Biochemist: The target is an ATPase from a Nitrospirota bacterium: MFIRLIAPESLHLGFASAGVECIPVETAQDAWPVIAESIAQPDLAILLIATTIAEPWRAELEQVQASRAFPLILEIPDLAHEPPRGADILSSLMTRFGLKV

The starting nanobody, numbered sequentially, is: QVQLQESGGGLVQAGGSLRLTCALSERISSLGAMGWFRQPPGKEREFVASLRVRDGSTHYTDSVKGRFTISRDNAENTLYLQMNSLKTEDTAVYYCAATYINRPREPAFYLYWGQGTQVTVSS

The predicted pose of the binder on its target:
Amino acid sequence: MFIRLIAPESLHLGFASAGVECIPVETAQDAWPVIAESIAQPDLAILLIATTIAEPWRAELEQVQASRAFPLILEIPDLAHEPPRGADILSSLMTRFGLKV
Amino acid sequence: QVQLQESGGGLVQAGGSLRLTCALSERISSLGAMGWFRQPPGKEREFVASLRVRDGSTHYTDSVKGRFTISRDNAENTLYLQMNSLKTEDTAVYYCAATYINRPREPAFYLYWGQGTQVTVSS
């Protein structure tokens, strides 16, 4: 089981340091093929998507979430001025879902 | 992790019939839509038919309306495509696909795909 982030590269550092597989996507219009491939991965536990990337696809993501427990699909905000927040977000998610650090 | 496997393809004369079968590894009731797509020689993959799981509504590309019928068997976890009055232009690799997303005619929104089965219609 692994965790993946789909986001602009500027958001990767804190998440990559925490062991998250980071996929660079800078334009939301180009994101759907990567999102669809990710959802189809059998070993993906959590799919994190930057809000700016997820926004045009929320209706589709919601339909997937309503139908499947995994991957858990979560949006993260674009906080370009605070890159290390990725580790804080990941730590909170792991605690909420009983995943030990 | 929906796995799909097509079968039933083959060689058939124009005017003939074939029935394609798609076995699924997951219950059909857990899906939003299922469909058949085809890739003719030298062309891009194109929509053929789809079925919305919740209400059973069906959609067909214009060139197959009246000739092809999509159906399902929930107990057997199987999707079918009955192809009648086959034409040489129906020659293609046929793919079964499934999704949770209510965009039944758009291949980009189908999440799971089979390996394909060849259908060849000779004149």

Structural biologist: Every structure here, and every verdict on whether binding rises, falls or holds, is computed rather than measured.

Biochemist: I'm tempted to drop the CDR3 mutation A108E from the panel. Would that mean missing a better predicted binder?

Structural biologist: No, it is predicted to bind about the same. Both alanine and glutamate hydrogen-bond to the target's W32 through the backbone, which probably explains why the side chain matters little here. The starting design remains the parent.

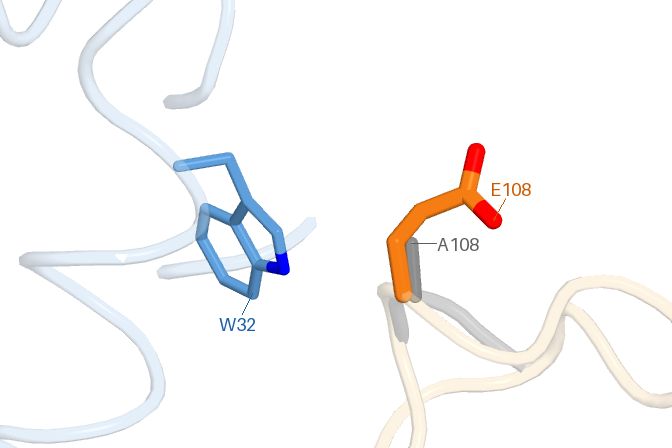
A108E beside target W32, with the old side chain gray, the new one orange and target residues blue. Throughout, dashed lines are the polar contacts of just the one model drawn; a bond that most other predictions lack is treated as absent in the text.

Biochemist: Is Y100D, also in CDR3, predicted to bind less well than the parent?

Structural biologist: Yes, far weaker binding is predicted. The tyrosine rests against target S67 and R68 and hydrogen-bonds to R68. Aspartate could in principle pair with that arginine, but in this parent it yields no reliable bound model, so the contacts cannot explain the loss.

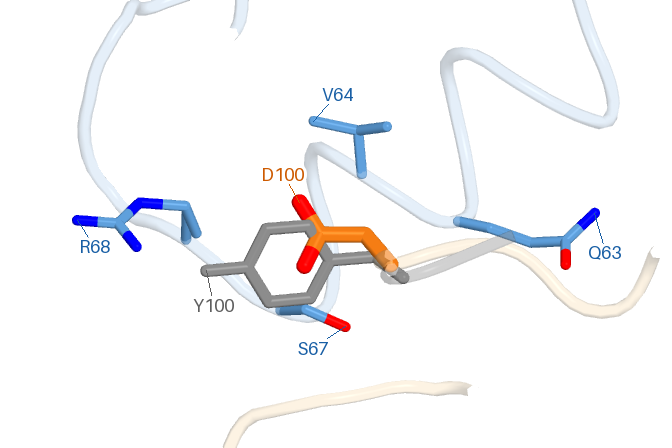
Y100D laid onto the parent's pose, with target Q63, V64, S67 and R68.

Biochemist: Would S30R in CDR1, together with Y112S in CDR3, likely compromise the hold on the target?

Structural biologist: Yes, severely, by the prediction. S30 only grazes target S67, while Y112 lies against target A40, and the double mutant has no dependable pose. Arginine might be repelled by the target's R68, or serine might leave A40 uncovered, but the blame cannot be divided.

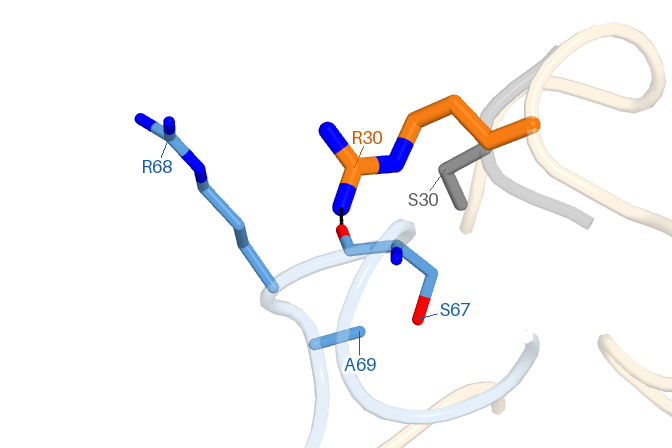
S30R near target S67, R68 and A69.

Biochemist: Would skipping Y112L mean missing a better predicted binder?

Structural biologist: No, predicted binding declines sharply, and the complex becomes uncertain. Leucine is hydrophobic, but it lacks the reach, flat face and hydroxyl of tyrosine. Greasiness alone seems insufficient beside target A40.

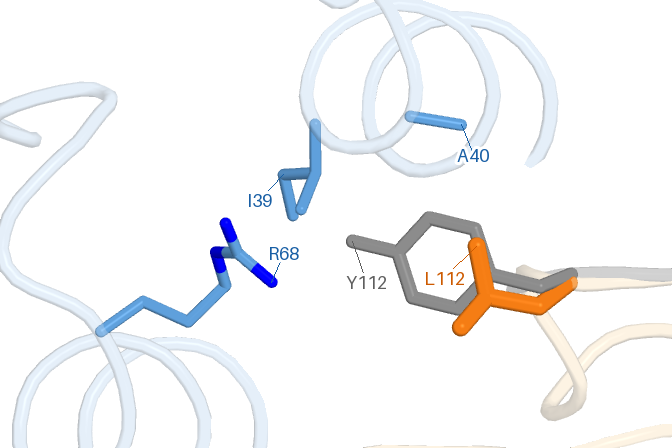
Y112L laid onto the parent's pose, with target I39, A40 and R68.

Biochemist: Is weaker binding expected from N102D in CDR3?

Structural biologist: No, better binding is expected, and this design becomes the parent. Asparagine and aspartate make the same backbone hydrogen bond to target Q63, so the contacts don't account for the gain. A negative charge on a similarly shaped side chain might steady the loop or suit the local electrostatics.

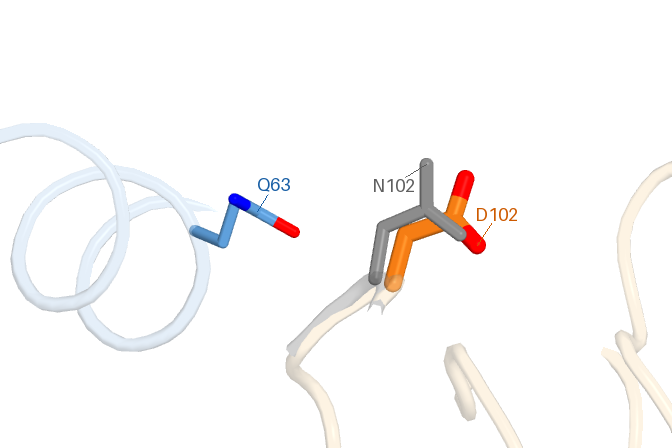
N102D beside target Q63.

Biochemist: Would D102L with Y112L likely loosen the grip?

Structural biologist: Yes, the modelled grip is far weaker. The parent's D102 bonds to target Q63 and its Y112 covers target A40, but this variant cannot be placed with confidence. Y112L alone was already damaging in the earlier parent, so we learn little about leucine at 102.

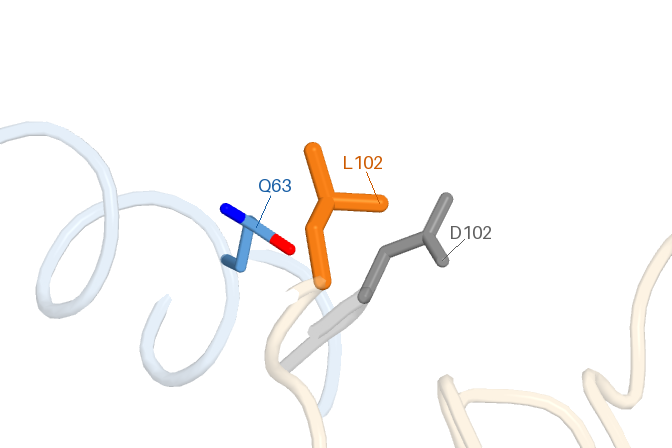
D102L laid onto the parent's pose, with target Q63.

Biochemist: Suppose I leave out V53T, in CDR2. Do I lose a design predicted to bind better?

Structural biologist: No, computed binding is about the same. Neither valine nor the similarly shaped threonine touches the target consistently, so the added hydroxyl has no obvious partner there. The parent keeps valine.

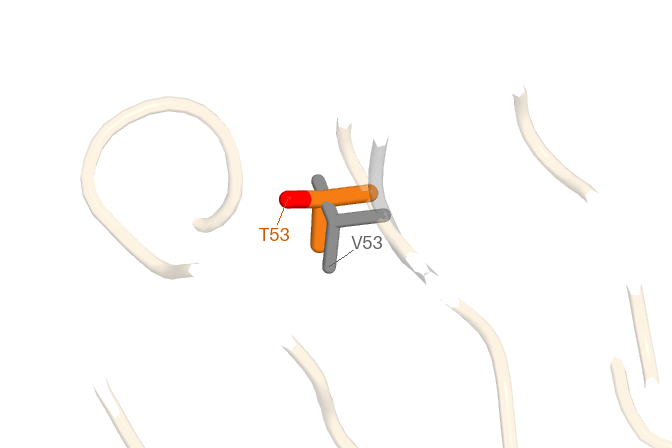
V53T, with no target residue close enough to be drawn.

Biochemist: Would F109I, in CDR3, be expected to bind less well?

Structural biologist: Yes, much less well in the prediction. F109 nestles against the target's W32, W57 and E60, whereas the isoleucine design finds no convincing pose. A flat aromatic ring probably fits against those tryptophans in a way that a shorter, branched side chain cannot.

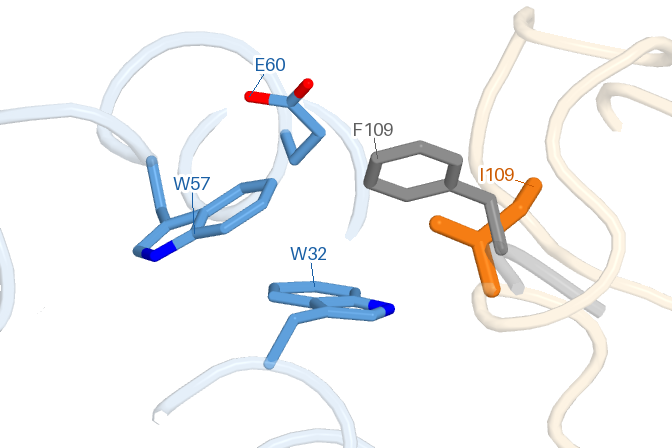
F109I with target W32, W57 and E60.

Biochemist: Is Y112M likely to compromise the hold?

Structural biologist: Yes, the predicted hold is plainly weaker. Methionine fails to maintain the tyrosine's contact with target A40, or any other lasting contact with the target. Together with the leucine result, that suggests a rigid ring serves this spot better than an aliphatic chain.

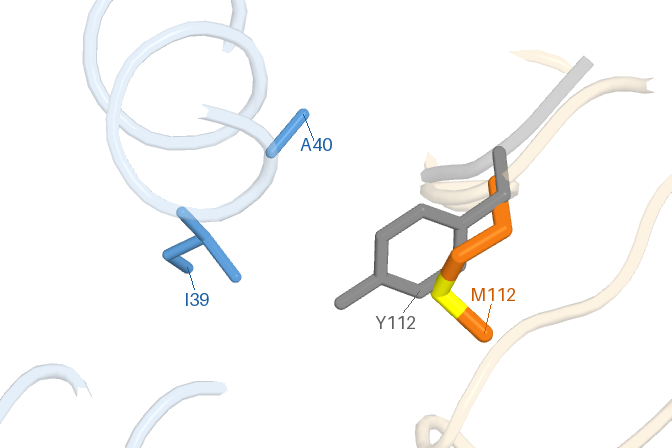
Y112M near target I39 and A40.

Biochemist: If I drop Y100T, am I passing over a better predicted binder?

Structural biologist: No, predicted binding falls steeply. In this parent, Y100 lies across target V64, S67 and R68, and with threonine no trustworthy complex emerges. A short, neutral side chain may give up the ring's packing without offering R68 anything in return.

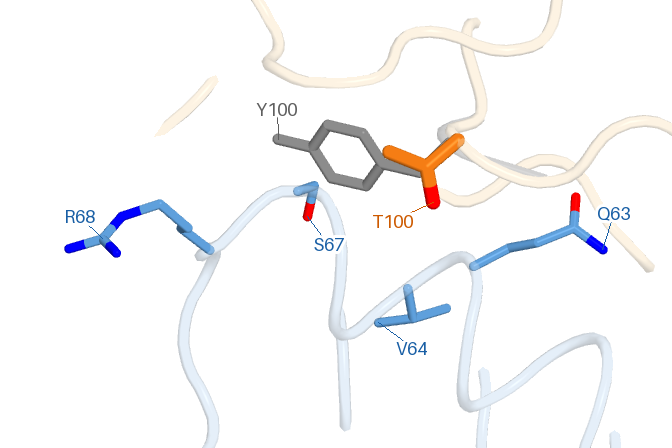
Y100T with target Q63, V64, S67 and R68.

Biochemist: Is D102E with F109Y predicted to bind less well than the parent?

Structural biologist: Yes, far weaker binding is expected. The parent bonds to target Q63 through D102 and meets target W32, W57 and E60 through F109, but the variant has no well-defined pose. Both mutations look conservative, one adding a methylene and the other a hydroxyl. Either could disturb a close fit, and neither is tested alone.

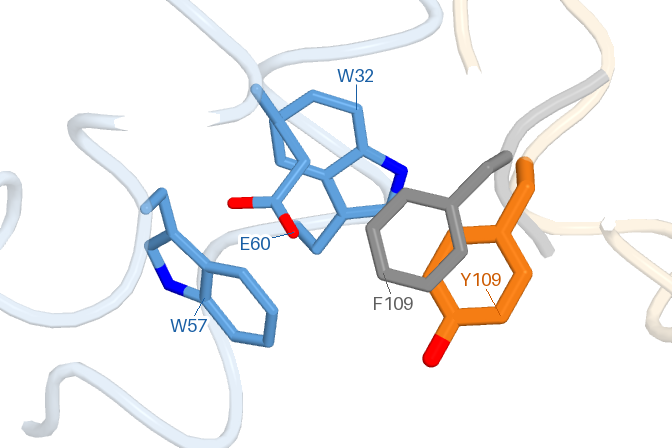
F109Y laid onto the parent's pose, with target W32, W57 and E60.

Biochemist: Would Y100Q plus its neighbour I101L likely weaken the hold?

Structural biologist: Yes, greatly, according to the model. Q100 still touches target S67 and R68 but loses V64. L101 keeps the isoleucine's contacts with target W32, E60 and V64 and adds Q63, while the binder's D102 loses its backbone bond to Q63. The loop may have shifted, though I can't say which mutation is responsible.

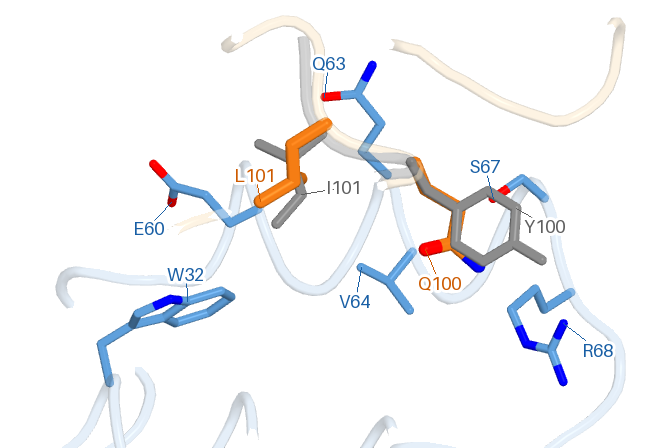
I101L and Y100Q with target W32, E60, Q63, V64, S67 and R68.

Biochemist: I'm tempted to cut R103S, in CDR3. Would a better predicted binder go with it?

Structural biologist: No, its predicted binding is much poorer. R103 leans on target E60 and forms a salt bridge with it. Serine has neither the length nor the charge for that, which probably explains why no credible bound pose remains.

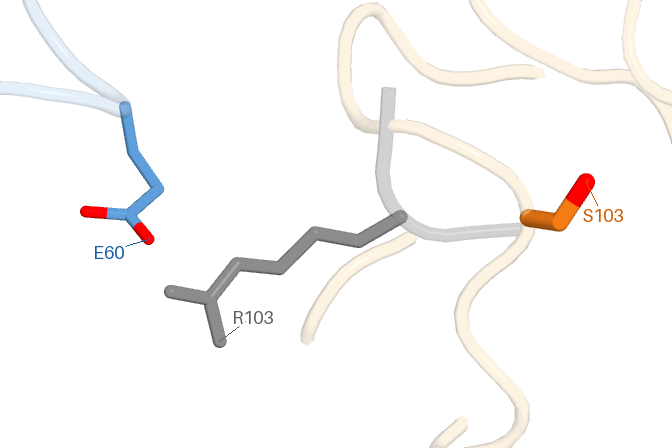
R103S laid onto the parent's pose, with target E60.

Biochemist: And is weaker binding predicted for R103H?

Structural biologist: Yes, the computed binding is far weaker, again without a reliable pose. Histidine is shorter than arginine and mostly uncharged at neutral pH, so it is a poor substitute in the salt bridge. Target E60 appears to want a long, positively charged partner.

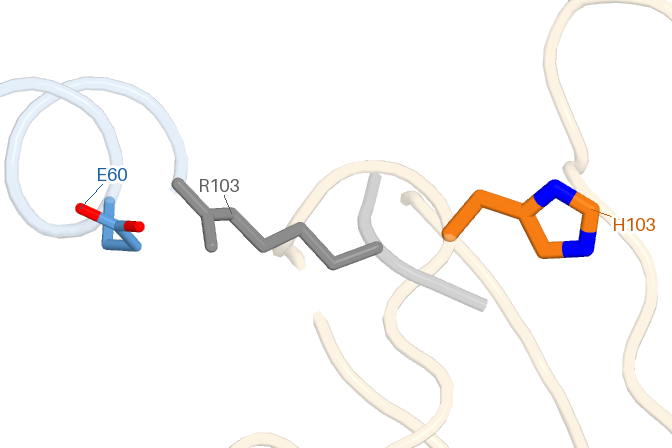
R103H beside target E60.

Biochemist: Would Y100D, now on the parent carrying D102, likely compromise the hold?

Structural biologist: Unlikely; the predicted hold tightens, and this becomes the parent. Aspartate keeps the tyrosine's contacts with target V64, S67 and R68 and adds a salt bridge to R68. That charge pairing, which neutral threonine and glutamine cannot offer, plausibly drives the gain. Yet the same mutation fared very badly alongside N102. Its effect thus depends on position 102, for reasons the contacts don't reveal.

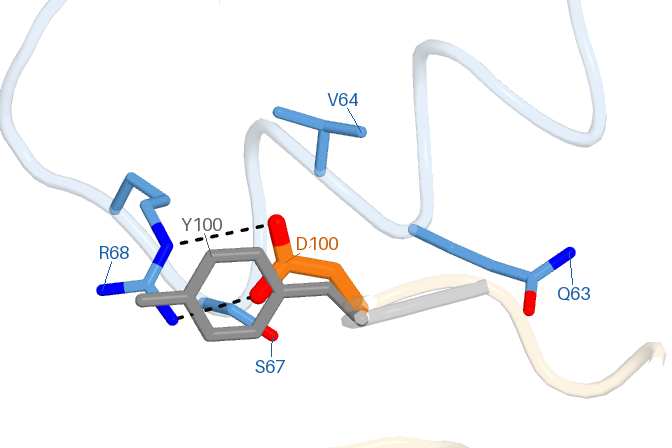
Y100D with target Q63, V64, S67 and R68.

Biochemist: Would dropping A108V with L111I, both in CDR3, mean missing a better predicted binder?

Structural biologist: Yes, keep it; it is predicted to bind better and becomes the parent. V108 retains the backbone bond to target W32. Where L111 touched only target A36, I111 also reaches W32, I39 and A40. Elsewhere, the binder's S30 gains a hydrogen bond to target R68, and its I101 now meets target Q63. Fuller coverage of the hydrophobic helix face is a plausible cause, but the credit belongs to the pair.

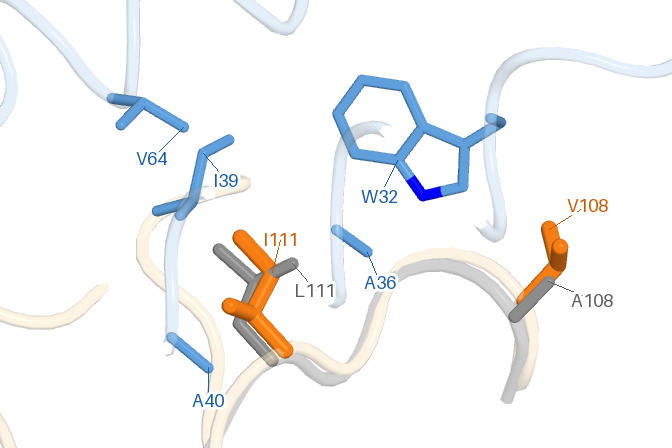
L111I and A108V with target W32, A36, I39, A40 and V64.

Biochemist: Would I101T be expected to bind less well than this parent?

Structural biologist: Yes, far less well, as computed. I101 sits among target W32, E60, Q63 and V64, and the threonine design has no secure pose. Threonine keeps the branching but is smaller and polar, probably a poor match for the nonpolar surfaces of W32 and V64.

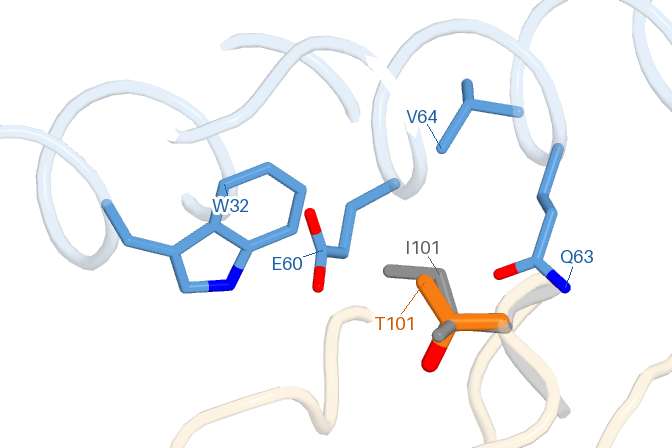
I101T with target W32, E60, Q63 and V64.

Biochemist: Which design is best overall?

Structural biologist: The one carrying Y100D, N102D, A108V and L111I. It is predicted to bind far better than the start, with a confidently modelled interface: QVQLQESGGGLVQAGGSLRLTCALSERISSLGAMGWFRQPPGKEREFVASLRVRDGSTHYTDSVKGRFTISRDNAENTLYLQMNSLKTEDTAVYYCAATDIDRPREPVFYIYWGQGTQVTVSS

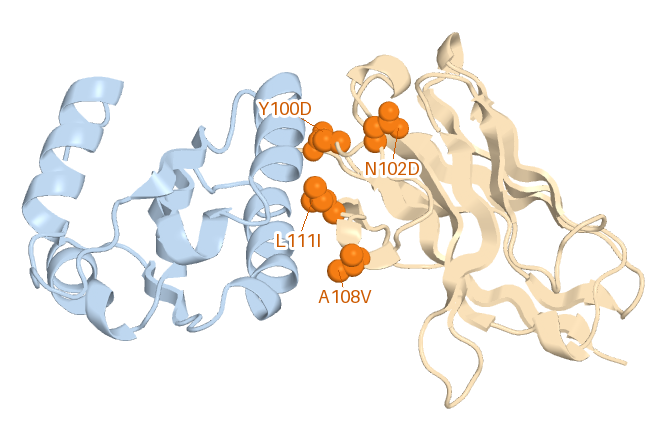
The whole final complex, with the target pale blue, the binder pale orange and the side chains that differ from the start as orange spheres.

Biochemist: So what does this target want from a binder?

Structural biologist: The predictions favor a CDR3 that covers a hydrophobic patch on the target's helices and pairs with the nearby charges. The binder's I101 packs against target W32 and V64, and its F109 against W32 and W57. Its I111, favored together with V108, spans target W32, A36, I39 and A40. Position 112 prefers tyrosine, which in the final model lies on target I39 and A40 and hydrogen-bonds to R68.

For the charges, they favor arginine at binder position 103 opposite target E60, and aspartate at 100 opposite target R68, provided 102 is also aspartate. The binder's E26 and S30 in CDR1 add a salt bridge and a hydrogen bond to R68, while positions 102 and 108 bond through their backbones to target Q63 and W32.

They argue against aliphatic replacements for the binder's rings at 109 and 112, threonine at 100 or 101, and losing the long positive side chain at 103. They also warn against assuming that a mutation behaves the same way once a neighbouring residue has changed.